Student: The target is a CBS domain-containing protein from Thiotrichaceae: MRTIRDFLNSANQTLSTVAPDDTVYHALTIMAERNLSALPVVRNKELIGIISERDYARKVILQGKRSRETAVSDIMTAKVVTIQPDKTVNDCMSIMTERRIRHLPITDAQGHMLGIISIGDVMKVIMEEQRFMIAELQRYIAG

The starting design is a 63-residue minibinder: PPPPPPGLSDADREQLLRYGRRLAADPEGENDPSYPDISEEEARQMRRDIVAILRRADEAARQ

Predicted complex (target, then binder):
Amino acid sequence: MRTIRDFLNSANQTLSTVAPDDTVYHALTIMAERNLSALPVVRNKELIGIISERDYARKVILQGKRSRETAVSDIMTAKVVTIQPDKTVNDCMSIMTERRIRHLPITDAQGHMLGIISIGDVMKVIMEEQRFMIAELQRYIAG
Amino acid sequence: PPPPPPGLSDADREQLLRYGRRLAADPEGENDPSYPDISEEEARQMRRDIVAILRRADEAARQ
């Protein structure tokens, strides 16, 4: 698996999103049901932010706020770096490292959400690619 | 310290704060080195526990 498009196709990802005026509690239920650490915040198909478990911890739990009374837009990260599907997983790792981010939304040229990739997903793909390359070299040497 | 949400038991409050501190951990600010210390199963359980705590608080508050 070498590109972000390949990741999207192989992951069989159902895109889970929230609206900016949804409650933080609603976002948490989706995260728990879908086993996700972050959700894109979308209005009219357009990505406008990302809400994460870290946002919840720092801005709701540790501030003593109530998740049912806090809007997603109040705690989300609104300026979001994205990646397009034609980029490689190595390009994705470089962006995450340079920008110090752990979750990267995948958007089309119009800014519409296609999916999300985590640094854990990237590491898995890179490790699988390295194992494939080692196997190819071993076949070449043997042959 | 901020007041707890209504209906939250002392035990549930303490557990929620423990999870909050774990999720908020960032020793260098912008980097998050906590992974891979949390297994997928531990993360999944934490998410379920948080929602269960919050649901119990709602039910208690409605009495």

Tutor: Every structure and binding outcome here is a computed prediction, with nothing measured in an assay.

Student: The first step is E30->W in the binder. Is it predicted to improve binding?

Tutor: No, it comes out neither better nor worse. In a binder loop, E30 rests against the target's R100, while tryptophan only grazes the target's R102. The large ring finds no real packing, and the starting design remains the working design.

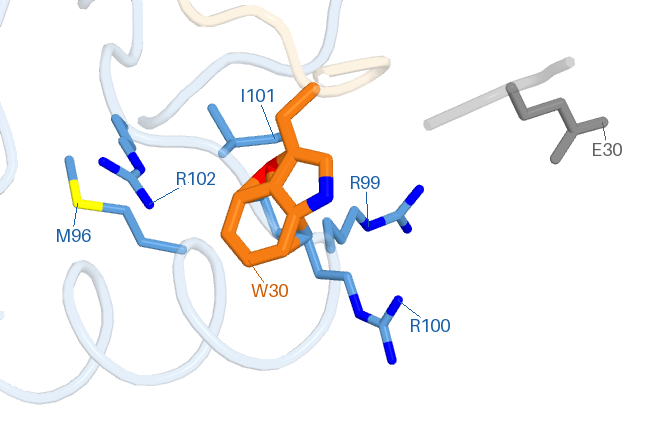
E30->W near the target's R100 and R102, with the old side chain gray, the new one orange and target residues blue. Here and below, any dashes link polar atoms that lie close in one sampled model; a bond that most other predictions lack is treated as absent in the text.

Student: Would N31->Q, next door, count as maturing the predicted affinity?

Tutor: Yes, predicted affinity rises. N31 hardly reaches the target's R100, whereas glutamine packs against the target's I50, V80 and V81 and hydrogen-bonds to the V81 backbone. Its extra methylene probably lets the amide reach that backbone while the stem lies against nonpolar side chains. The binder's D32 also gains hydrogen bonds to the backbone of the target's R102 and H103. Q31 joins the working design.

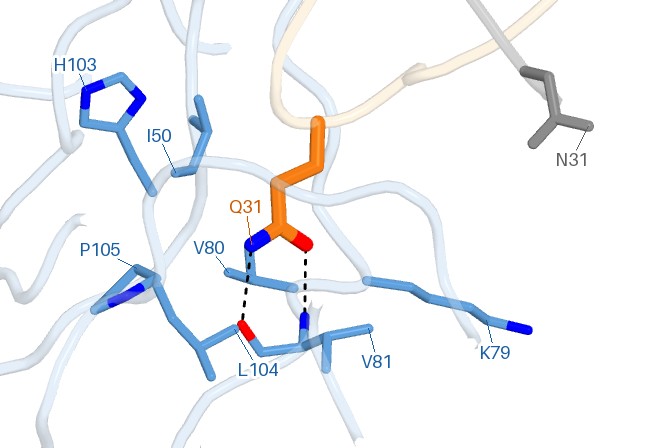
N31->Q with the target's I50, V80 and V81.

Student: Does G29->S leave predicted binding unchanged?

Tutor: Yes, essentially. Glycine in this loop only brushes the target's R54. Serine bonds to R54 through its backbone, but the binder's E28 loses its own backbone bond to that arginine. The exchange seems even, and G29 stays.

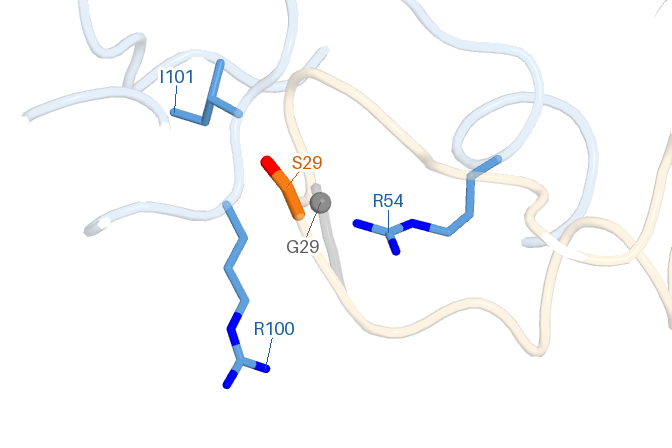
G29->S beside the target's R54.

Student: What consequence does D26->W have for modelled binding?

Tutor: None to speak of. The backbone of D26 hydrogen-bonds to the target's R54 and R58, which tryptophan scarcely contacts. Among other shifts, the binder's P27 picks up a backbone bond to R54 and its E28 forms a salt bridge with R58. The neighbors appear to compensate, and the change is not kept.

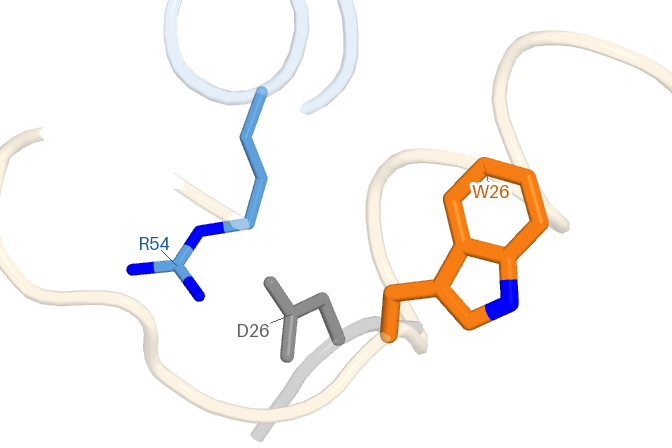
D26->W beside the target's R54.

Student: Is R47->G likely to reinforce the interaction?

Tutor: No, it is predicted to undermine it severely. From the binder's second helix, R47 packs against the target's A32, N35, L36 and E53, hydrogen-bonds to N35 and the L36 backbone, and forms a salt bridge with E53. With glycine, the binder cannot be placed on the target with any confidence. Losing that long, charged side chain is the likely cause, though glycine may also weaken the helix. R47 stays.

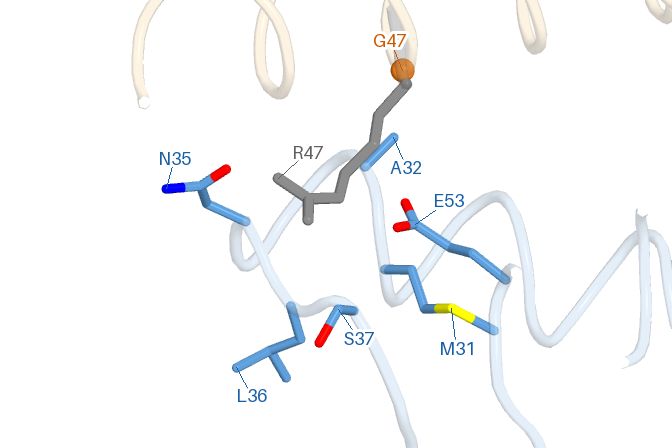
R47->G laid onto the earlier pose, with the target's A32, N35, L36 and E53.

Student: With D26->S, would the binder be expected to hold on more firmly?

Tutor: Yes, more firmly. Aspartate makes backbone bonds to the target's R54 and R58; serine keeps the bond to R58 and packs against R54. The binder's Y35 gives up a hydrogen bond to the target's E53, and instead packs on R54 and bonds to its backbone. Since tryptophan brought no gain, removing the charge seems insufficient; a small residue may let the loop settle around R54. The working design now carries S26 and Q31.

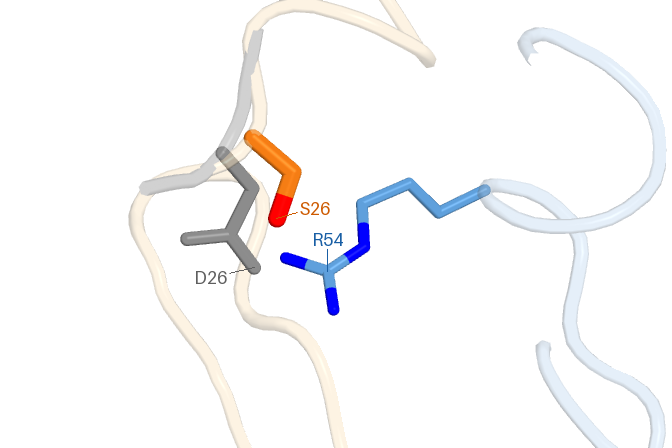
D26->S beside the target's R54.

Student: Does P33->G represent a predicted improvement?

Tutor: No, a regression. This loop proline packs against the target's S52 and R54, and its backbone bonds to the target's R102. Glycine merely skims the target's S37 and S52, and the binder's Y35 shifts from R54 back to the target's E53. Proline probably supplies both a packing surface and stiffness, so it stays.

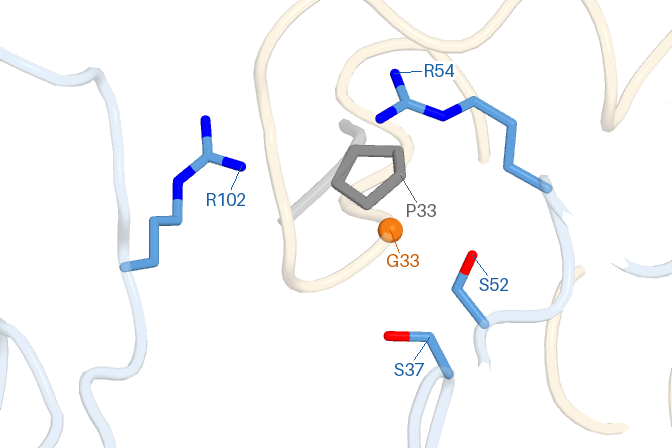
P33->G with the target's S37, S52, R54 and R102.

Student: Would E30->W mature the predicted affinity of the current working design?

Tutor: No, here it erodes it. E30 lies only loosely against the target's R54, T77 and R99. Tryptophan adds a backbone bond to R54, but the binder's S26 loses its contacts with the target's R54 and R58, and Q31 stops packing on the target's V80. A change that was neutral earlier now seems to disturb what the accepted changes provide. It is dropped.

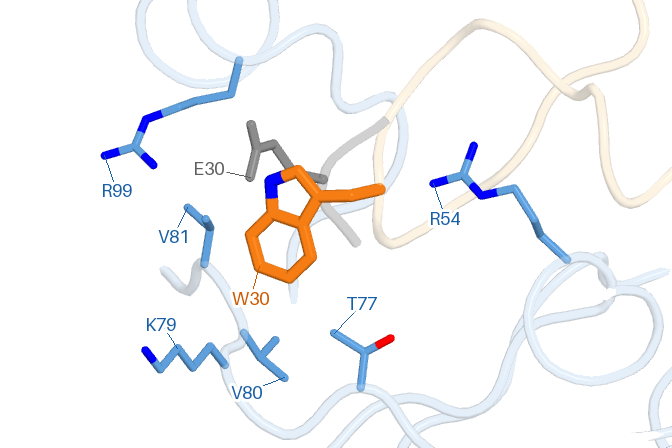
E30->W with the target's R54, T77, V80 and R99.

Student: Does P4->N leave modelled binding as it is?

Tutor: Yes, about the same. Neither residue, in the proline run at the binder's N-terminus, makes lasting contact with the target. The binder's R47 stops packing on the target's M31, with no evident cost. P4 stays.

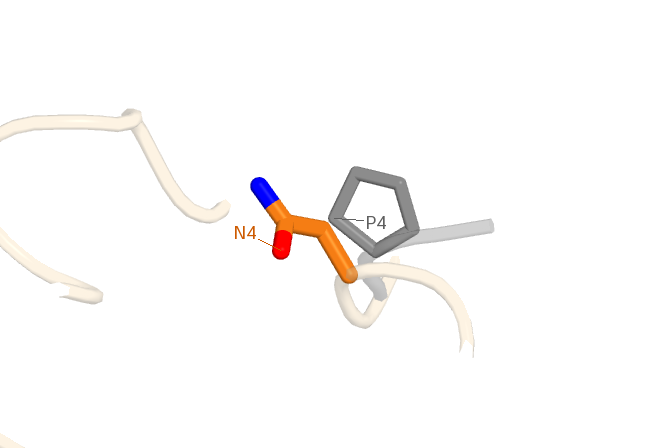
P4->N, with no target residue near enough to draw.

Student: What does R44->E do to predicted binding?

Tutor: It leaves it about level. Arginine and glutamate both pack against the target's N35 from the second helix. That neutral partner apparently accepts either charge, so an arginine is not important merely because it is at the interface. The working design keeps R44.

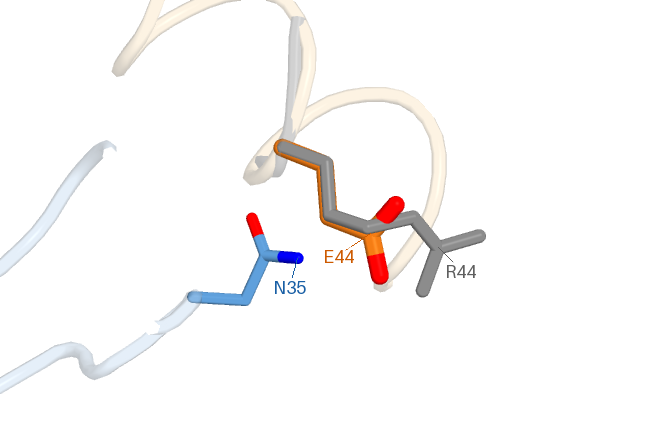
R44->E beside the target's N35.

Student: Is P33->A likely to reinforce the interaction?

Tutor: No, it likely undermines it. Proline's packing on the target's S52 and R54 and its backbone bond to R102 fade to glancing contacts, and the binder's Y35 again leaves R54 for the target's E53. Alanine is less flexible than glycine yet also loses ground, which suggests that the ring itself matters. P33 stays.

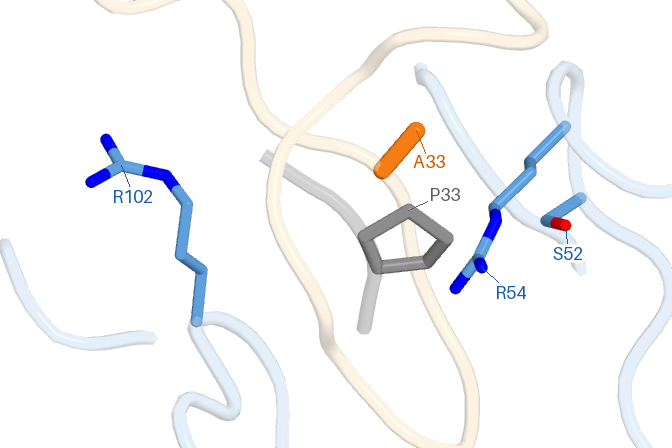
P33->A with the target's S52, R54 and R102.

Student: With S26 now in place, would G29->S be expected to give a firmer hold?

Tutor: No, a weaker one. In this design the glycine backbone bonds to the target's R54, and serine hardly meets it. The binder's S26 and Y35 also stop packing on R54, and S26 loses its bond to the target's R58. The loop may now need a backbone shape that glycine adopts more easily, which would explain why serine was harmless before. G29 stays.

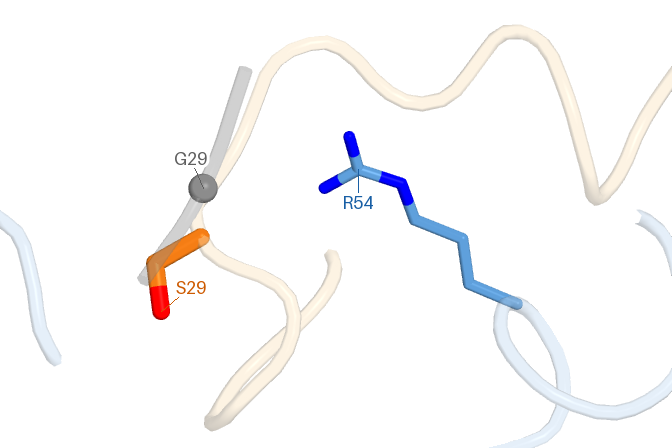
G29->S beside the target's R54.

Student: Is E28->V an improvement in predicted binding?

Tutor: No, it is a setback. Glutamate only brushes the target's R54, whereas valine packs on it and adds a backbone bond. But the binder's S26 and P33 both lose their packing on R54, and S26 its bond to the target's R58. The local gain seems to cost more around the loop, so E28 stays.

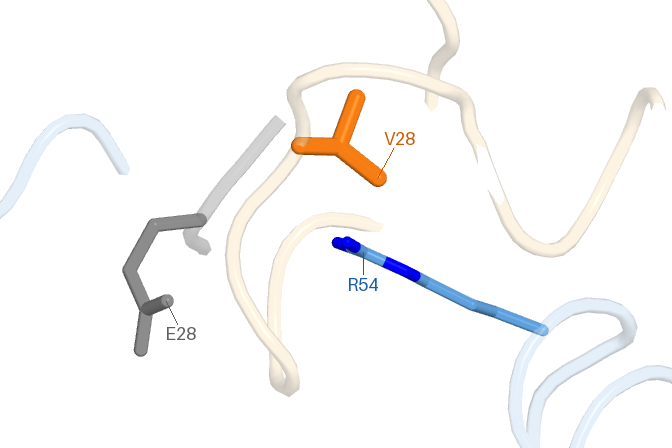
E28->V beside the target's R54.

Student: Would A24->E be predicted to mature affinity?

Tutor: No, to erode it. In the first helix, the backbone of A24 bonds to the target's R58. Glutamate packs on the target's R58 and L62, and the backbone bond moves to R54. Meanwhile the binder's S26 loses its hold on both arginines, and Y35 its bond to the R54 backbone. An acid looks suited to these basic residues, but its length may displace the adjoining loop. A24 stays.

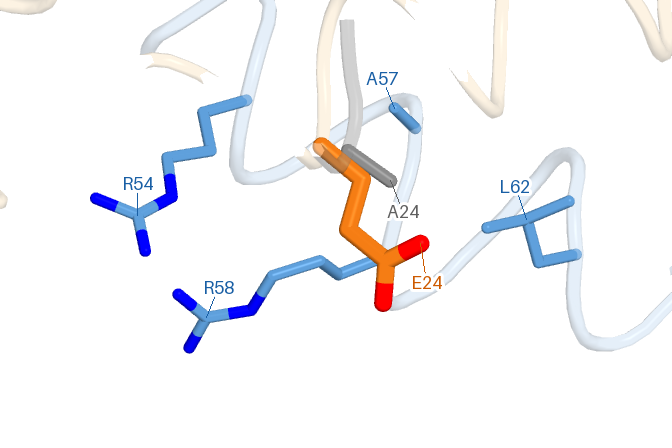
A24->E with the target's R54, R58 and L62.

Student: Does G20->W leave predicted binding unchanged?

Tutor: No, it falls sharply. G20, in the first helix, lightly touches the target's A57, I61 and L62. Tryptophan packs against them and bonds to the A57 backbone, but the binder's L16 comes off I61, S26 loses its bond to the target's R58, and Q31 leaves the target's V80. The ring probably wedges apart surfaces that glycine lets sit close. It is not kept.

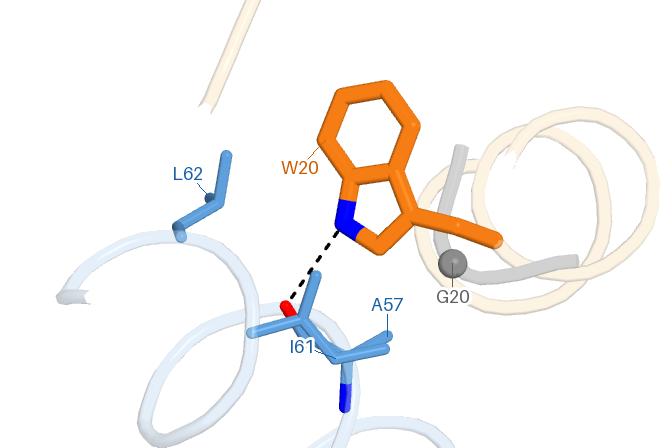
G20->W with the target's A57, I61 and L62.

Student: What consequence does L17->A have in the prediction?

Tutor: Binding is much the same. On that same helix, leucine just grazes the target's I61 and L62, and alanine still grazes I61. So marginal a contact seems to contribute little. The working design keeps L17.

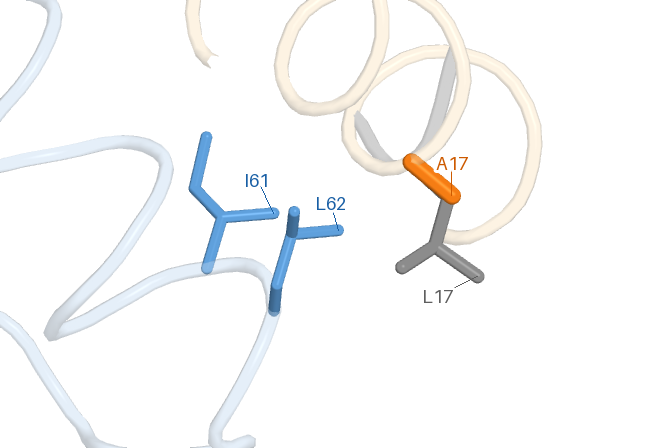
L17->A near the target's I61 and L62.

Student: Is P5->I likely to reinforce the interaction?

Tutor: No, it is likely left as is. Near the binder's N-terminus, P5 faintly touches the target's R66, and isoleucine makes no lasting contact. There seems little to lose here, and P5 stays.

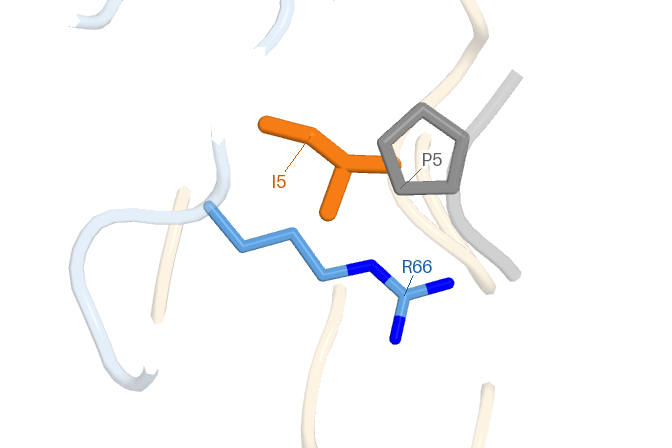
P5->I near the target's R66.

Student: With Q31->Y, would the binder be expected to hold on more firmly?

Tutor: No, less firmly. Like glutamine, tyrosine packs on the target's I50 and V80 and bonds to the V81 backbone, but it trades packing on the target's V81 and I101 for T77. The binder's S26 also loses its contacts with the target's R54 and R58. With asparagine apparently too short and tyrosine too bulky, glutamine fits best of those tried, and it stays.

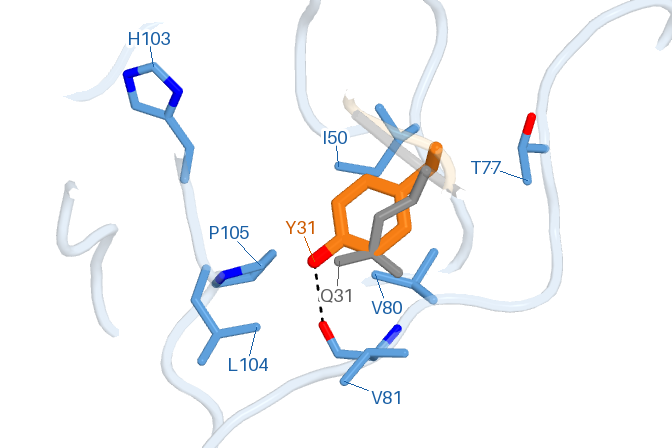
Q31->Y with the target's I50, T77, V80 and V81.

Student: Which design is best overall?

Tutor: The one carrying N31->Q and D26->S, which has a confidently modelled interface and is predicted to bind far better than the start: PPPPPPGLSDADREQLLRYGRRLAASPEGEQDPSYPDISEEEARQMRRDIVAILRRADEAARQ

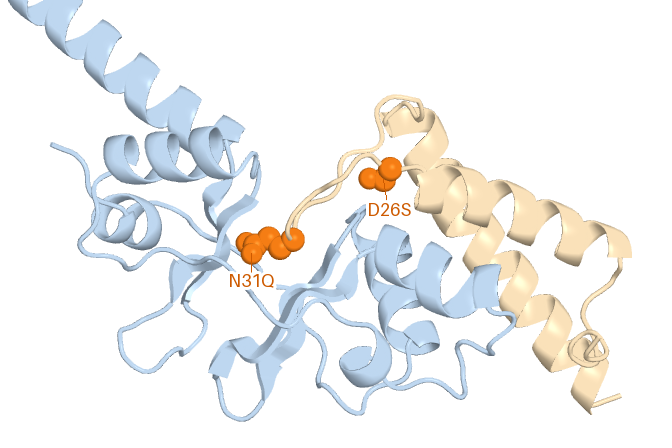
The final complex, with the target pale blue, the binder pale orange and the changed side chains S26 and Q31 as orange spheres.

Student: So what does this target want from a binder?

Tutor: The predictions favor a long, positive side chain at binder position 47, where arginine pairs with the target's E53 and bonds to its L36 backbone. They also favor a loop fitted closely around the target's R54, with a small serine at 26, glycine at 29 and proline at 33, and Y35 lying against that arginine. At 31 they favor glutamine, which packs among the target's I50, V80, V81 and I101 while bonding to the V81 backbone.

Other modelled contacts come from positions never varied, so their importance is untested. The binder's D32 and D58 form salt bridges with the target's R102 and R68, while its L16, L23, I50, V51 and L54 cover target residues including I61, A57, Y56, L28 and Y25. Binder positions 4, 5, 17 and 44 tolerate the changes tried.

The predictions argue against stripping the side chain from binder position 47, replacing the proline at 33, or adding bulk at 20, 24, 29 or 30 once the loop is fitted. Above all, they disfavor gaining a contact at one position while loosening the loop's hold on the target's R54 and R58.